The target is a Mor transcription activator family protein from Chromatiaceae, or possibly one domain of it.

Target sequence: MPKDFDTLVALHTQITRIVREATGLHEQLALPVAEAICAELQHAFGGAEIYIPAPSRTERNQAILDDWHGGRPIPAICRKHGIARATVYRLLGARGKL

Starting minibinder, 85 residues: MLSKREFIRILEREERALERAKSPEEARRVARRVLRAGSEYIAGQSGDEAKMLAAAFRAFGKLLRRKGAEHARYALITIIMLLKQ

Folding the sequences together gives this model.
């Protein structure tokens, strides 16, 4: 069990949205794929913090990563920081994260 | 040594091959190529990126075995999208 239920929910939401964007699938069809990816990430990282992407050198990028590590859903992160989902994915992907 | 751009091209080719696979055996052969390419690319990576990719490819393999080629293909498309960002 992850240390924080909200963090687990945020991770599943995040991965589900990524799968839907990548595949064009309805959420229900995307869920088995997202659950498999999430389960393997939890196994690999112990369900704890996910590392901050390496290219972040700005306070904005750090604040985005802090929100994500705290379990905030990507749509909420996008609204809070005024950025597109692709920007969040690039920040997460630059450090080998989803 | 596999560059990121070359790796993405390989995965895109294998995604199309997985879509066209006509049997479970053919899909397994595609998956072995995907996993071999993933291992080669990951060997040149370090830290959390390597761990994340390894986890994603493990999910790909499990989806093939448990759900079939279509679900595995969706995982592969997701991996490709993440690599392109």
């Amino acid at each position: 069990m992850p240390k924080d239920f909200d963090t687990l929910v945020a991770l599943h939401t995040q991965i589900t949205r990524i799968v839907r964007e990548a595949t064009g699938l309805h959420e229900q069809l995307a869920l088995p794929v997202a659950e498999a990816i999430c389960a393997e990430l939890q196994h690999a990282f112990g369900g704890a913090e996910i590392y901050i992407p390496a290219p972040s050198r700005t306070e904005r990028n750090q604040a985005i990563l802090d929100d994500w590590h705290g379990g905030r859903p990507i749509p909420a992160i996008c609204r809070k920081h005024g950025i597109a989902r692709a920007t969040v994915y690039r920040l997460l992907g630059a450090r080998g994260k989803l | 040594m596999l560059s990121k751009r070359e790796f993405i091209r390989i995965l895109e080719r294998e995604e199309r091959a997985l879509e066209r696979a006509k049997s479970p055996e053919e899909a397994r052969r595609v998956a072995r190529r995907v996993l071999r390419a993933g291992s080669e690319y990951i060997a040149g990576q370090s830290g959390d990126e390597a761990k994340m990719l390894a986890a994603a490819f493990r999910a790909f393999g499990k989806l093939l075995r448990r759900k079939g080629a279509e679900h595995a293909r969706y995982a592969l498309i997701t991996i490709i999208m993440l690599l392109k960002q």

The site is a mostly helical, largely nonpolar surface that includes target V19, A22, L25, P32, V33, A36, I37, L41 and F45, with acidic E21 and E40 alongside. Binder helix 3 covers the stretch from target V33 to F45 and forms salt bridges with E40, while helix 4 meets target residues between V19 and I37. All structures and binding outcomes here are computed predictions, and none is measured in an assay. Each step makes one mutation in the parent, the best design so far.

Step 1 makes L63I in helix 3, and the modelled interface deteriorates. Isoleucine keeps leucine's contacts with target V33 and A36, and binder E70, H71 and Y74 even gain contact with target L29. The contacts do not explain the decline, though a β-branched side chain may sit less comfortably in this helix. L63 stays.

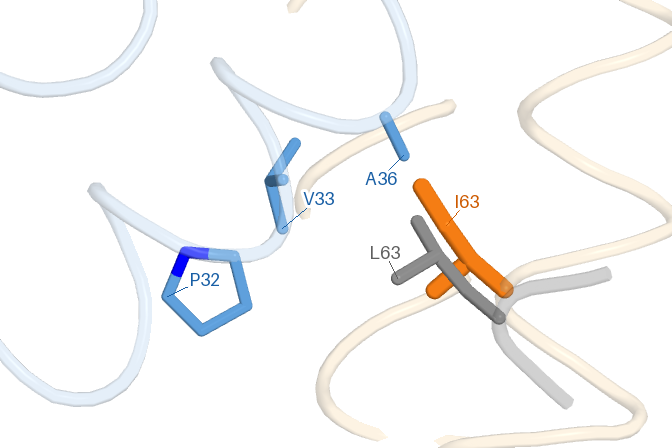
L63I beside target P32, V33 and A36, with the old side chain gray, the new one orange and target residues blue. In every panel, a dashed line is a polar contact in that particular model; the discussion ignores those that don't recur across predictions.

Step 2 tries T78H in helix 4. The modelled interface deteriorates sharply. Threonine rests against target V19 and I37, whereas the histidine variant cannot be placed reliably on the target. A larger, polar ring probably fits poorly between these aliphatic side chains.

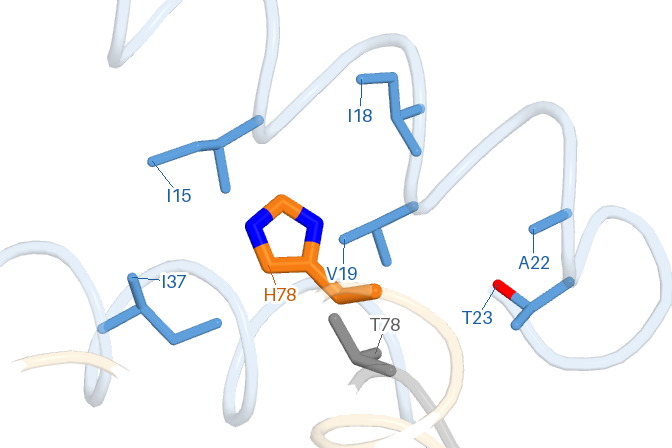
T78H with target I15, I18, V19, A22, T23 and I37.

With A59E in helix 3, step 3 brings a large deterioration of the modelled interface. Alanine's methyl group lies against target A36 and I37, and glutamate leaves the binding arrangement uncertain. It likely forces both bulk and an unpaired charge into a tight nonpolar space.

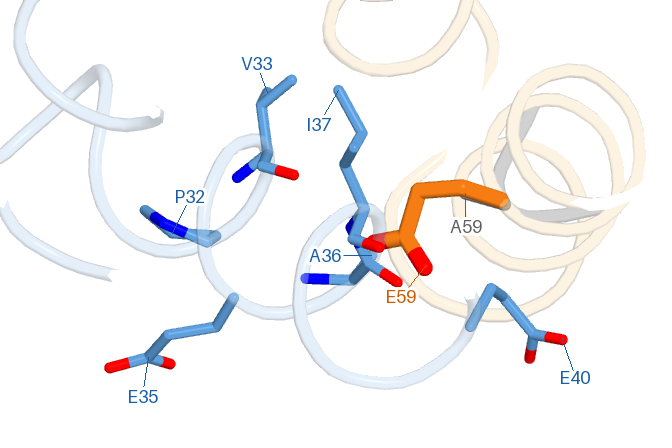
A59E overlaid on the parent's pose, with target P32, V33, E35, A36, I37 and E40.

Step 4 introduces A75F in helix 4, and the modelled interface deteriorates severely. Alanine only grazes target V33, which might suggest a gap to fill, but phenylalanine yields no dependable complex. The space is probably too small for an aromatic ring.

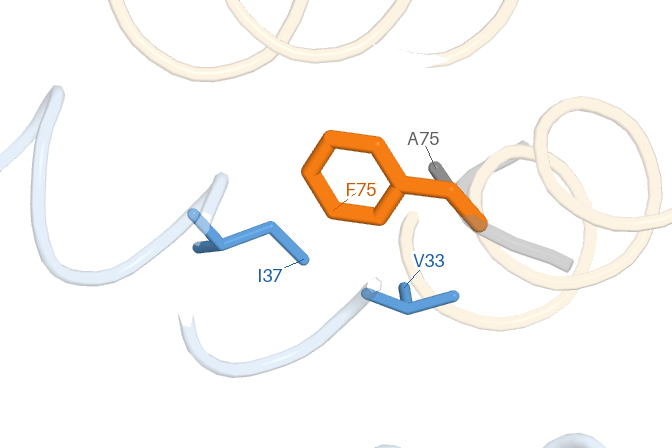
A75F overlaid on the parent's pose, near target V33 and I37.

Step 5 makes K67R in helix 3, and the modelled interface improves. Lysine hardly reaches target P32, while arginine settles against it. The charge is unchanged, and the flat guanidinium group offers the proline ring a broader surface, although that contact need not be the cause of the gain. K67R enters the parent.

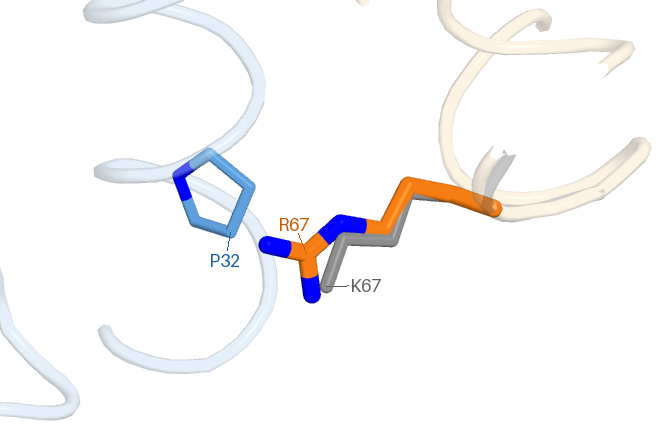
K67R and target P32, with the earlier binder superposed on the new pose.

In step 6, Q85L at the binder's C terminus leaves the modelled interface about the same. Neither glutamine nor leucine holds a consistent target contact from this loop position, so the added nonpolar surface appears to go unused. The parent keeps Q85.

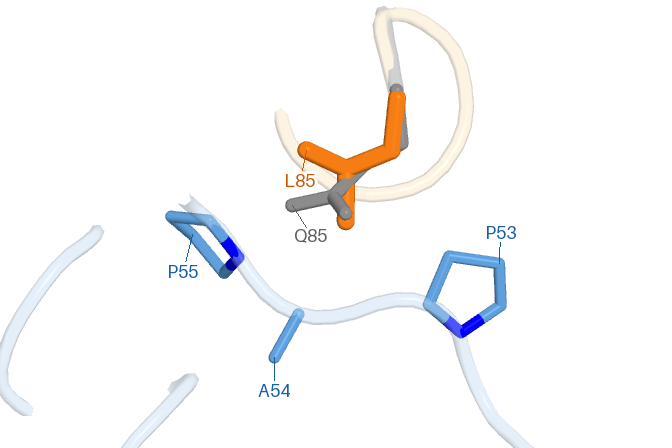
Q85L near target P53, A54 and P55, with the earlier binder superposed on the new pose.

Step 7 tests L63M in helix 3. The modelled interface deteriorates markedly. Methionine retains target V33 and A36 and adds P32, while binder M81 loses contact with target E21. These small changes do not account for so large a drop. Taken with L63I, the result suggests that leucine's particular shape matters beyond its hydrophobicity.

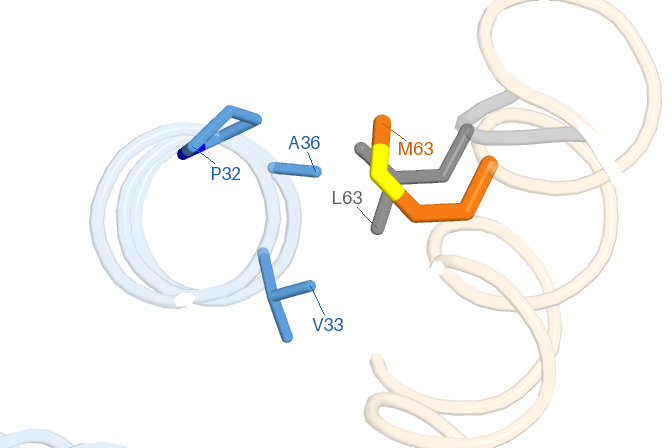
L63M beside target P32, V33 and A36.

Step 8 puts Q85M at the terminus, and the modelled interface is essentially unchanged. Methionine is flexible and nonpolar, but like glutamine it finds no lasting partner on the target. The mutation is not carried forward.

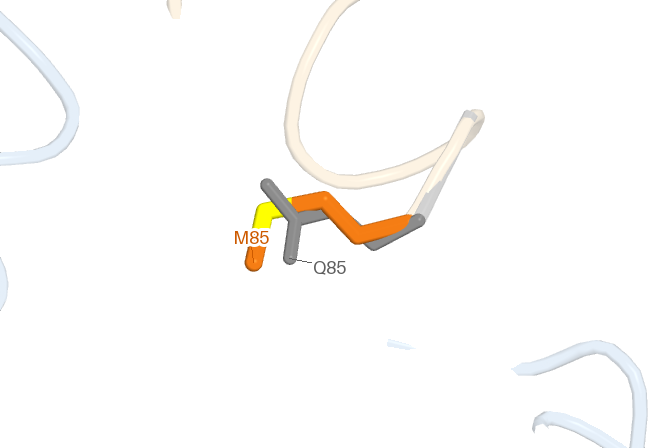
Q85M with the earlier binder superposed on the new pose and no target residue near enough to draw.

With M81R in helix 4, step 9 improves the modelled interface. Methionine lies against target E21 and A22. Arginine keeps the A22 contact, reaches target P55 and forms a hydrogen bond to the backbone of E21. Its long stem can pack much as methionine does, and its tip supplies a donor that methionine lacks, a plausible source of the gain. The parent now carries K67R and M81R.

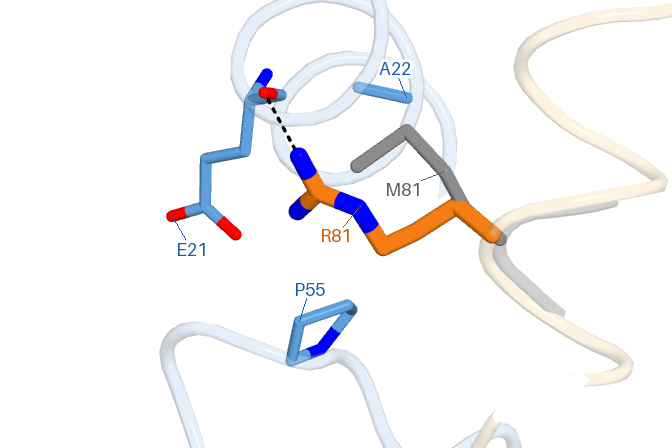
M81R among target E21, A22 and P55, with the earlier binder superposed on the new pose.

Step 10 makes R67V in helix 3, and the modelled interface holds level. The short valine gives up arginine's contact with target P32, while binder H71 picks up target V33. That may compensate, or the P32 contact may matter little in this parent. R67 is retained.

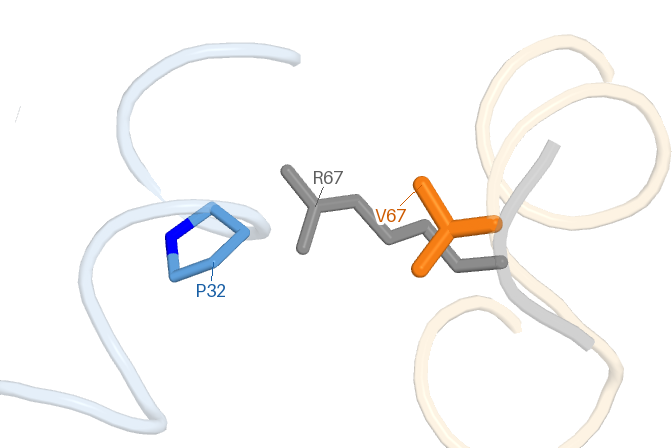
R67V beside target P32.

Step 11 tries A59M in helix 3, and the modelled interface deteriorates steeply. Alanine's fit against target A36 and I37 gives way to a complex with no trustworthy arrangement. Since uncharged methionine fails as glutamate does, size is the likelier common problem.

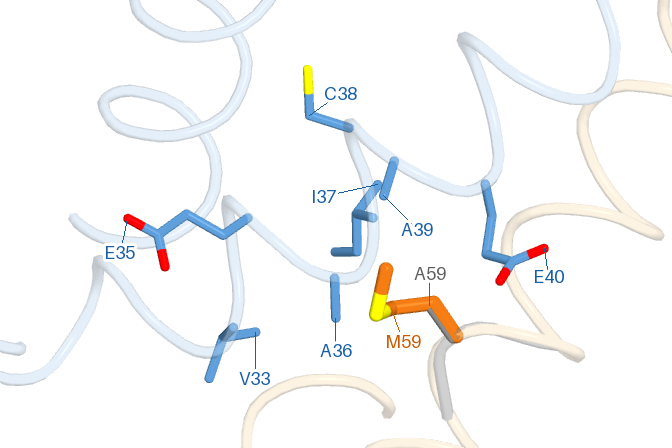
A59M overlaid on the parent's pose, with target V33 and E35 through E40.

Q85Y at the terminus, step 12, makes no appreciable difference to the modelled interface. In the current parent, glutamine hydrogen bonds to the backbone of target P53 and lies against P53 and P55. Tyrosine merely brushes target I18, E21, P53 and S56. The terminal contacts therefore seem dispensable, and the parent is unchanged.

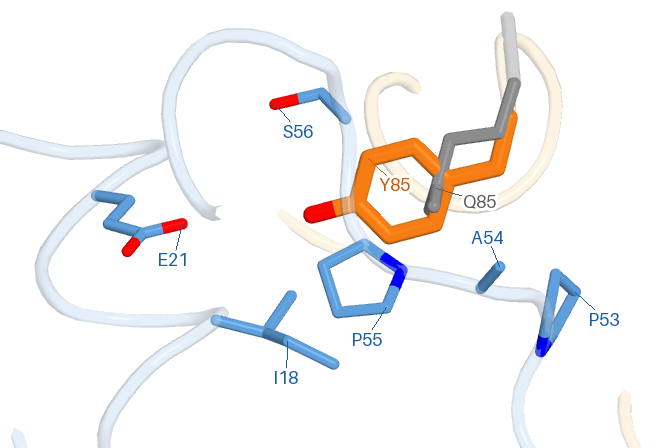
Q85Y with target I18, E21, P53, A54, P55 and S56.

Step 13 makes R81I in helix 4. The modelled interface deteriorates greatly. Isoleucine touches target I18 but loses arginine's hydrogen bond to E21 and its packing with A22 and P55. The binder also shifts: its E70 and H71 meet target L29, and H71 bonds to the backbone of target Q28, while binder Y74 leaves target L25 and V33 and binder I77 leaves target T23. Arginine's reach and hydrogen bond may help hold helix 4 in register, and it stays.

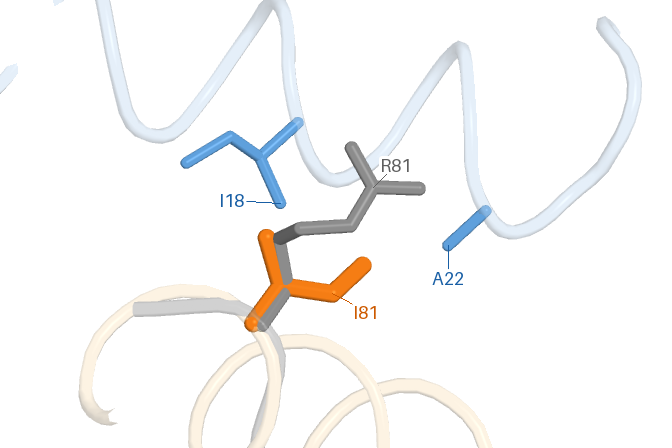
R81I near target I18 and A22, with the earlier binder superposed on the new pose.

In step 14, D48N in helix 3 leaves the modelled interface much as it is. Aspartate and asparagine are similar in shape and both lean on target F45, so the negative charge appears unimportant here. The parent keeps D48.

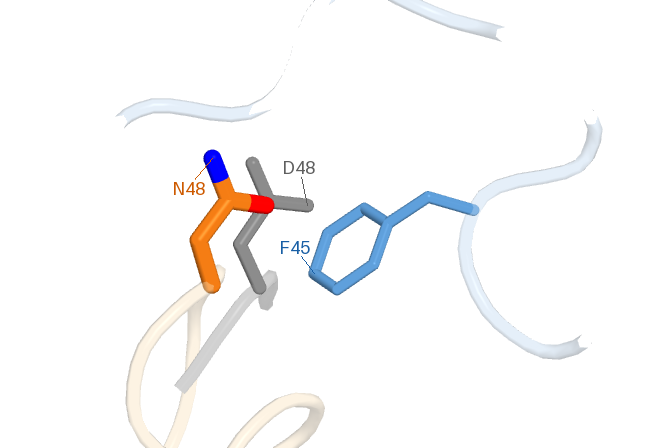
D48N beside target F45.

Step 15 tests R67Q in helix 3, with little effect on the modelled interface. Glutamine loses the contact with target P32, and nothing is gained elsewhere. With valine also tolerated, packing against P32 is an incomplete explanation for arginine's earlier advantage over lysine. R67 remains.

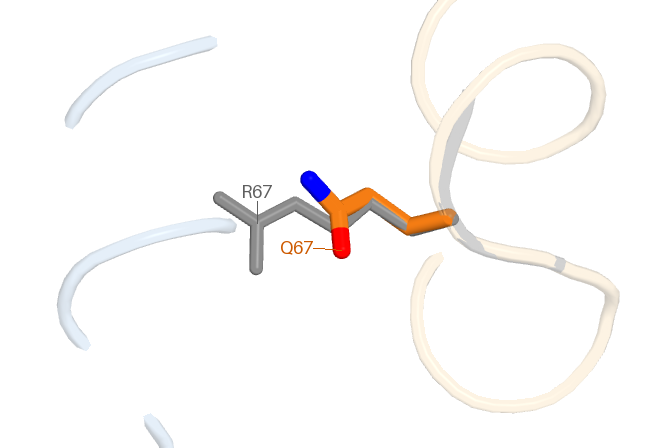
R67Q with the earlier binder superposed on the new pose and no target residue within drawing range.

Step 16 makes Y74A in helix 4, and the modelled interface deteriorates. Tyrosine spans target T23, L25 and V33, while alanine reaches only V33. Binder H71 gains a contact with target V33, apparently too little to replace the surface the ring covers.

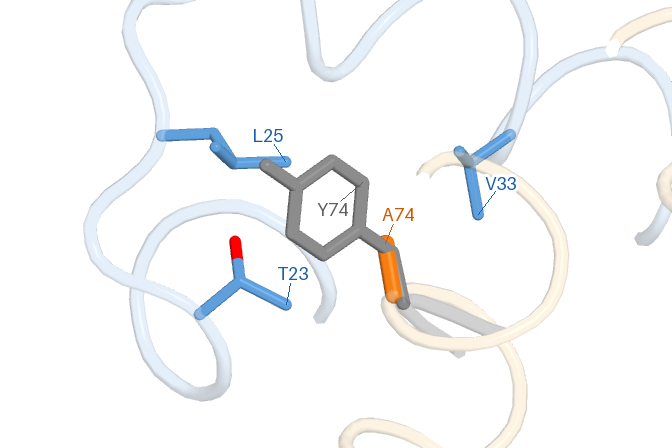
Y74A with target T23, L25 and V33.

Step 17 introduces I77G in helix 4. The modelled interface deteriorates drastically. Isoleucine covers target A22 and T23, and with glycine the binder has no well-defined placement. Glycine both removes the packing and tends to loosen a helix, and this step cannot separate the two effects.

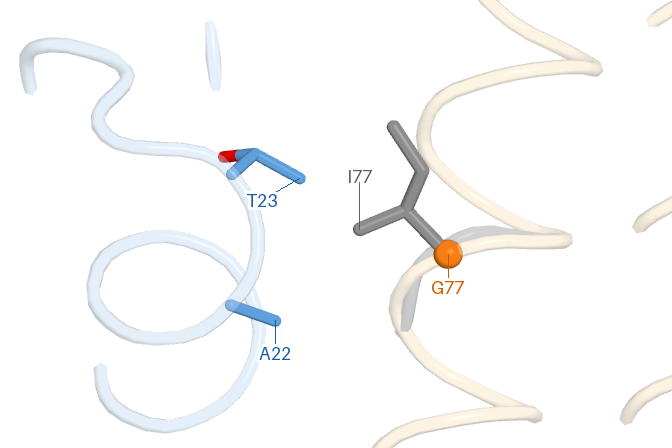
I77G overlaid on the parent's pose, near target A22 and T23.

With Y74W in helix 4 at step 18, the modelled interface improves. Tryptophan keeps tyrosine's contacts with target L25 and V33 and exchanges T23 for L29. The larger, more hydrophobic indole probably suits this cluster of aliphatic side chains better than a phenol does. Y74W joins the parent.

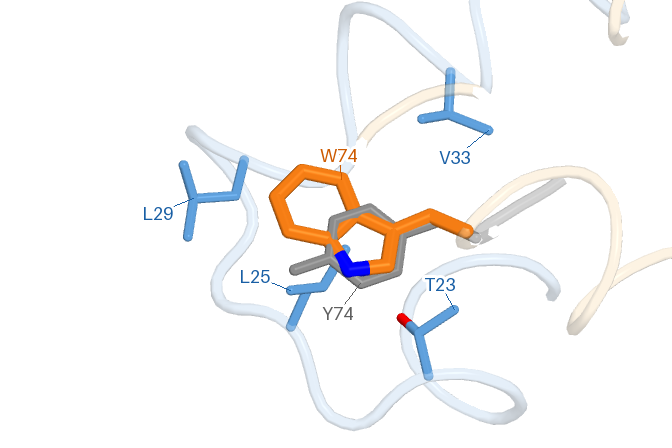
Y74W with target T23, L25, L29 and V33.

Step 19 makes W74L, and the modelled interface deteriorates sharply. Leucine holds target L29 and V33 but trades L25 for T23. Binder I77 loses target A22 and T23, and binder R81 loses its hydrogen bond to target E21. New contacts from binder A59, H71 and T78 to target E40, V33 and I37, respectively, do not make up for this. A broad ring may help seat the neighbouring turns of helix 4, and W74 stays.

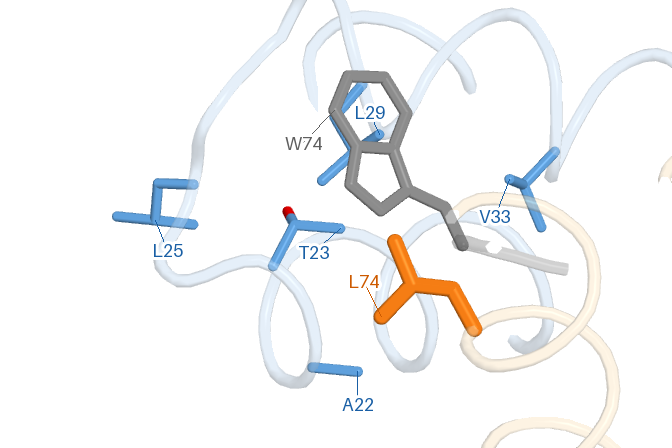
W74L with target A22, T23, L25, L29 and V33.

The best design is the parent from step 18, carrying K67R, M81R and Y74W. Its modelled interface is far better than that of the starting design and is predicted with confidence.

Final sequence: MLSKREFIRILEREERALERAKSPEEARRVARRVLRAGSEYIAGQSGDEAKMLAAAFRAFGKLLRRRGAEHARWALITIIRLLKQ

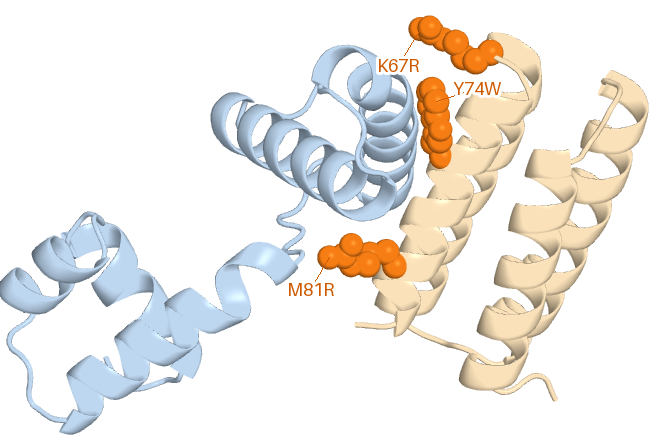
The final complex, with the target pale blue, the binder pale orange and the side chains of binder R67, W74 and R81 as orange spheres.

Against this target, the predictions favor two closely fitted helices with nonpolar packing and well-placed polar contacts. On binder helix 4, they favor a large aromatic at 74, with tryptophan the best tried, over target L25, L29 and V33. Position 81 does best with arginine, a long donor that reaches the backbone of target E21. Binder I77 supplies nonpolar packing against target A22 and T23, and compact T78 fits against target V19.

On helix 3, the predictions favor alanine at 59 against target A36 and I37, and leucine at 63 against target V33 and A36. Binder M52 and A55 cover target L41, binder K51 and M52 meet target F45, and binder R58 and K62 form salt bridges with target E40, though no mutation tests these. Binder positions 48 and 85 tolerate the changes tried, and 67 accepts valine or glutamine in place of arginine. The changes to avoid are added bulk at 59, 75 or 78, isoleucine or methionine at 63, a smaller aliphatic residue at 74, glycine at 77 and isoleucine at 81.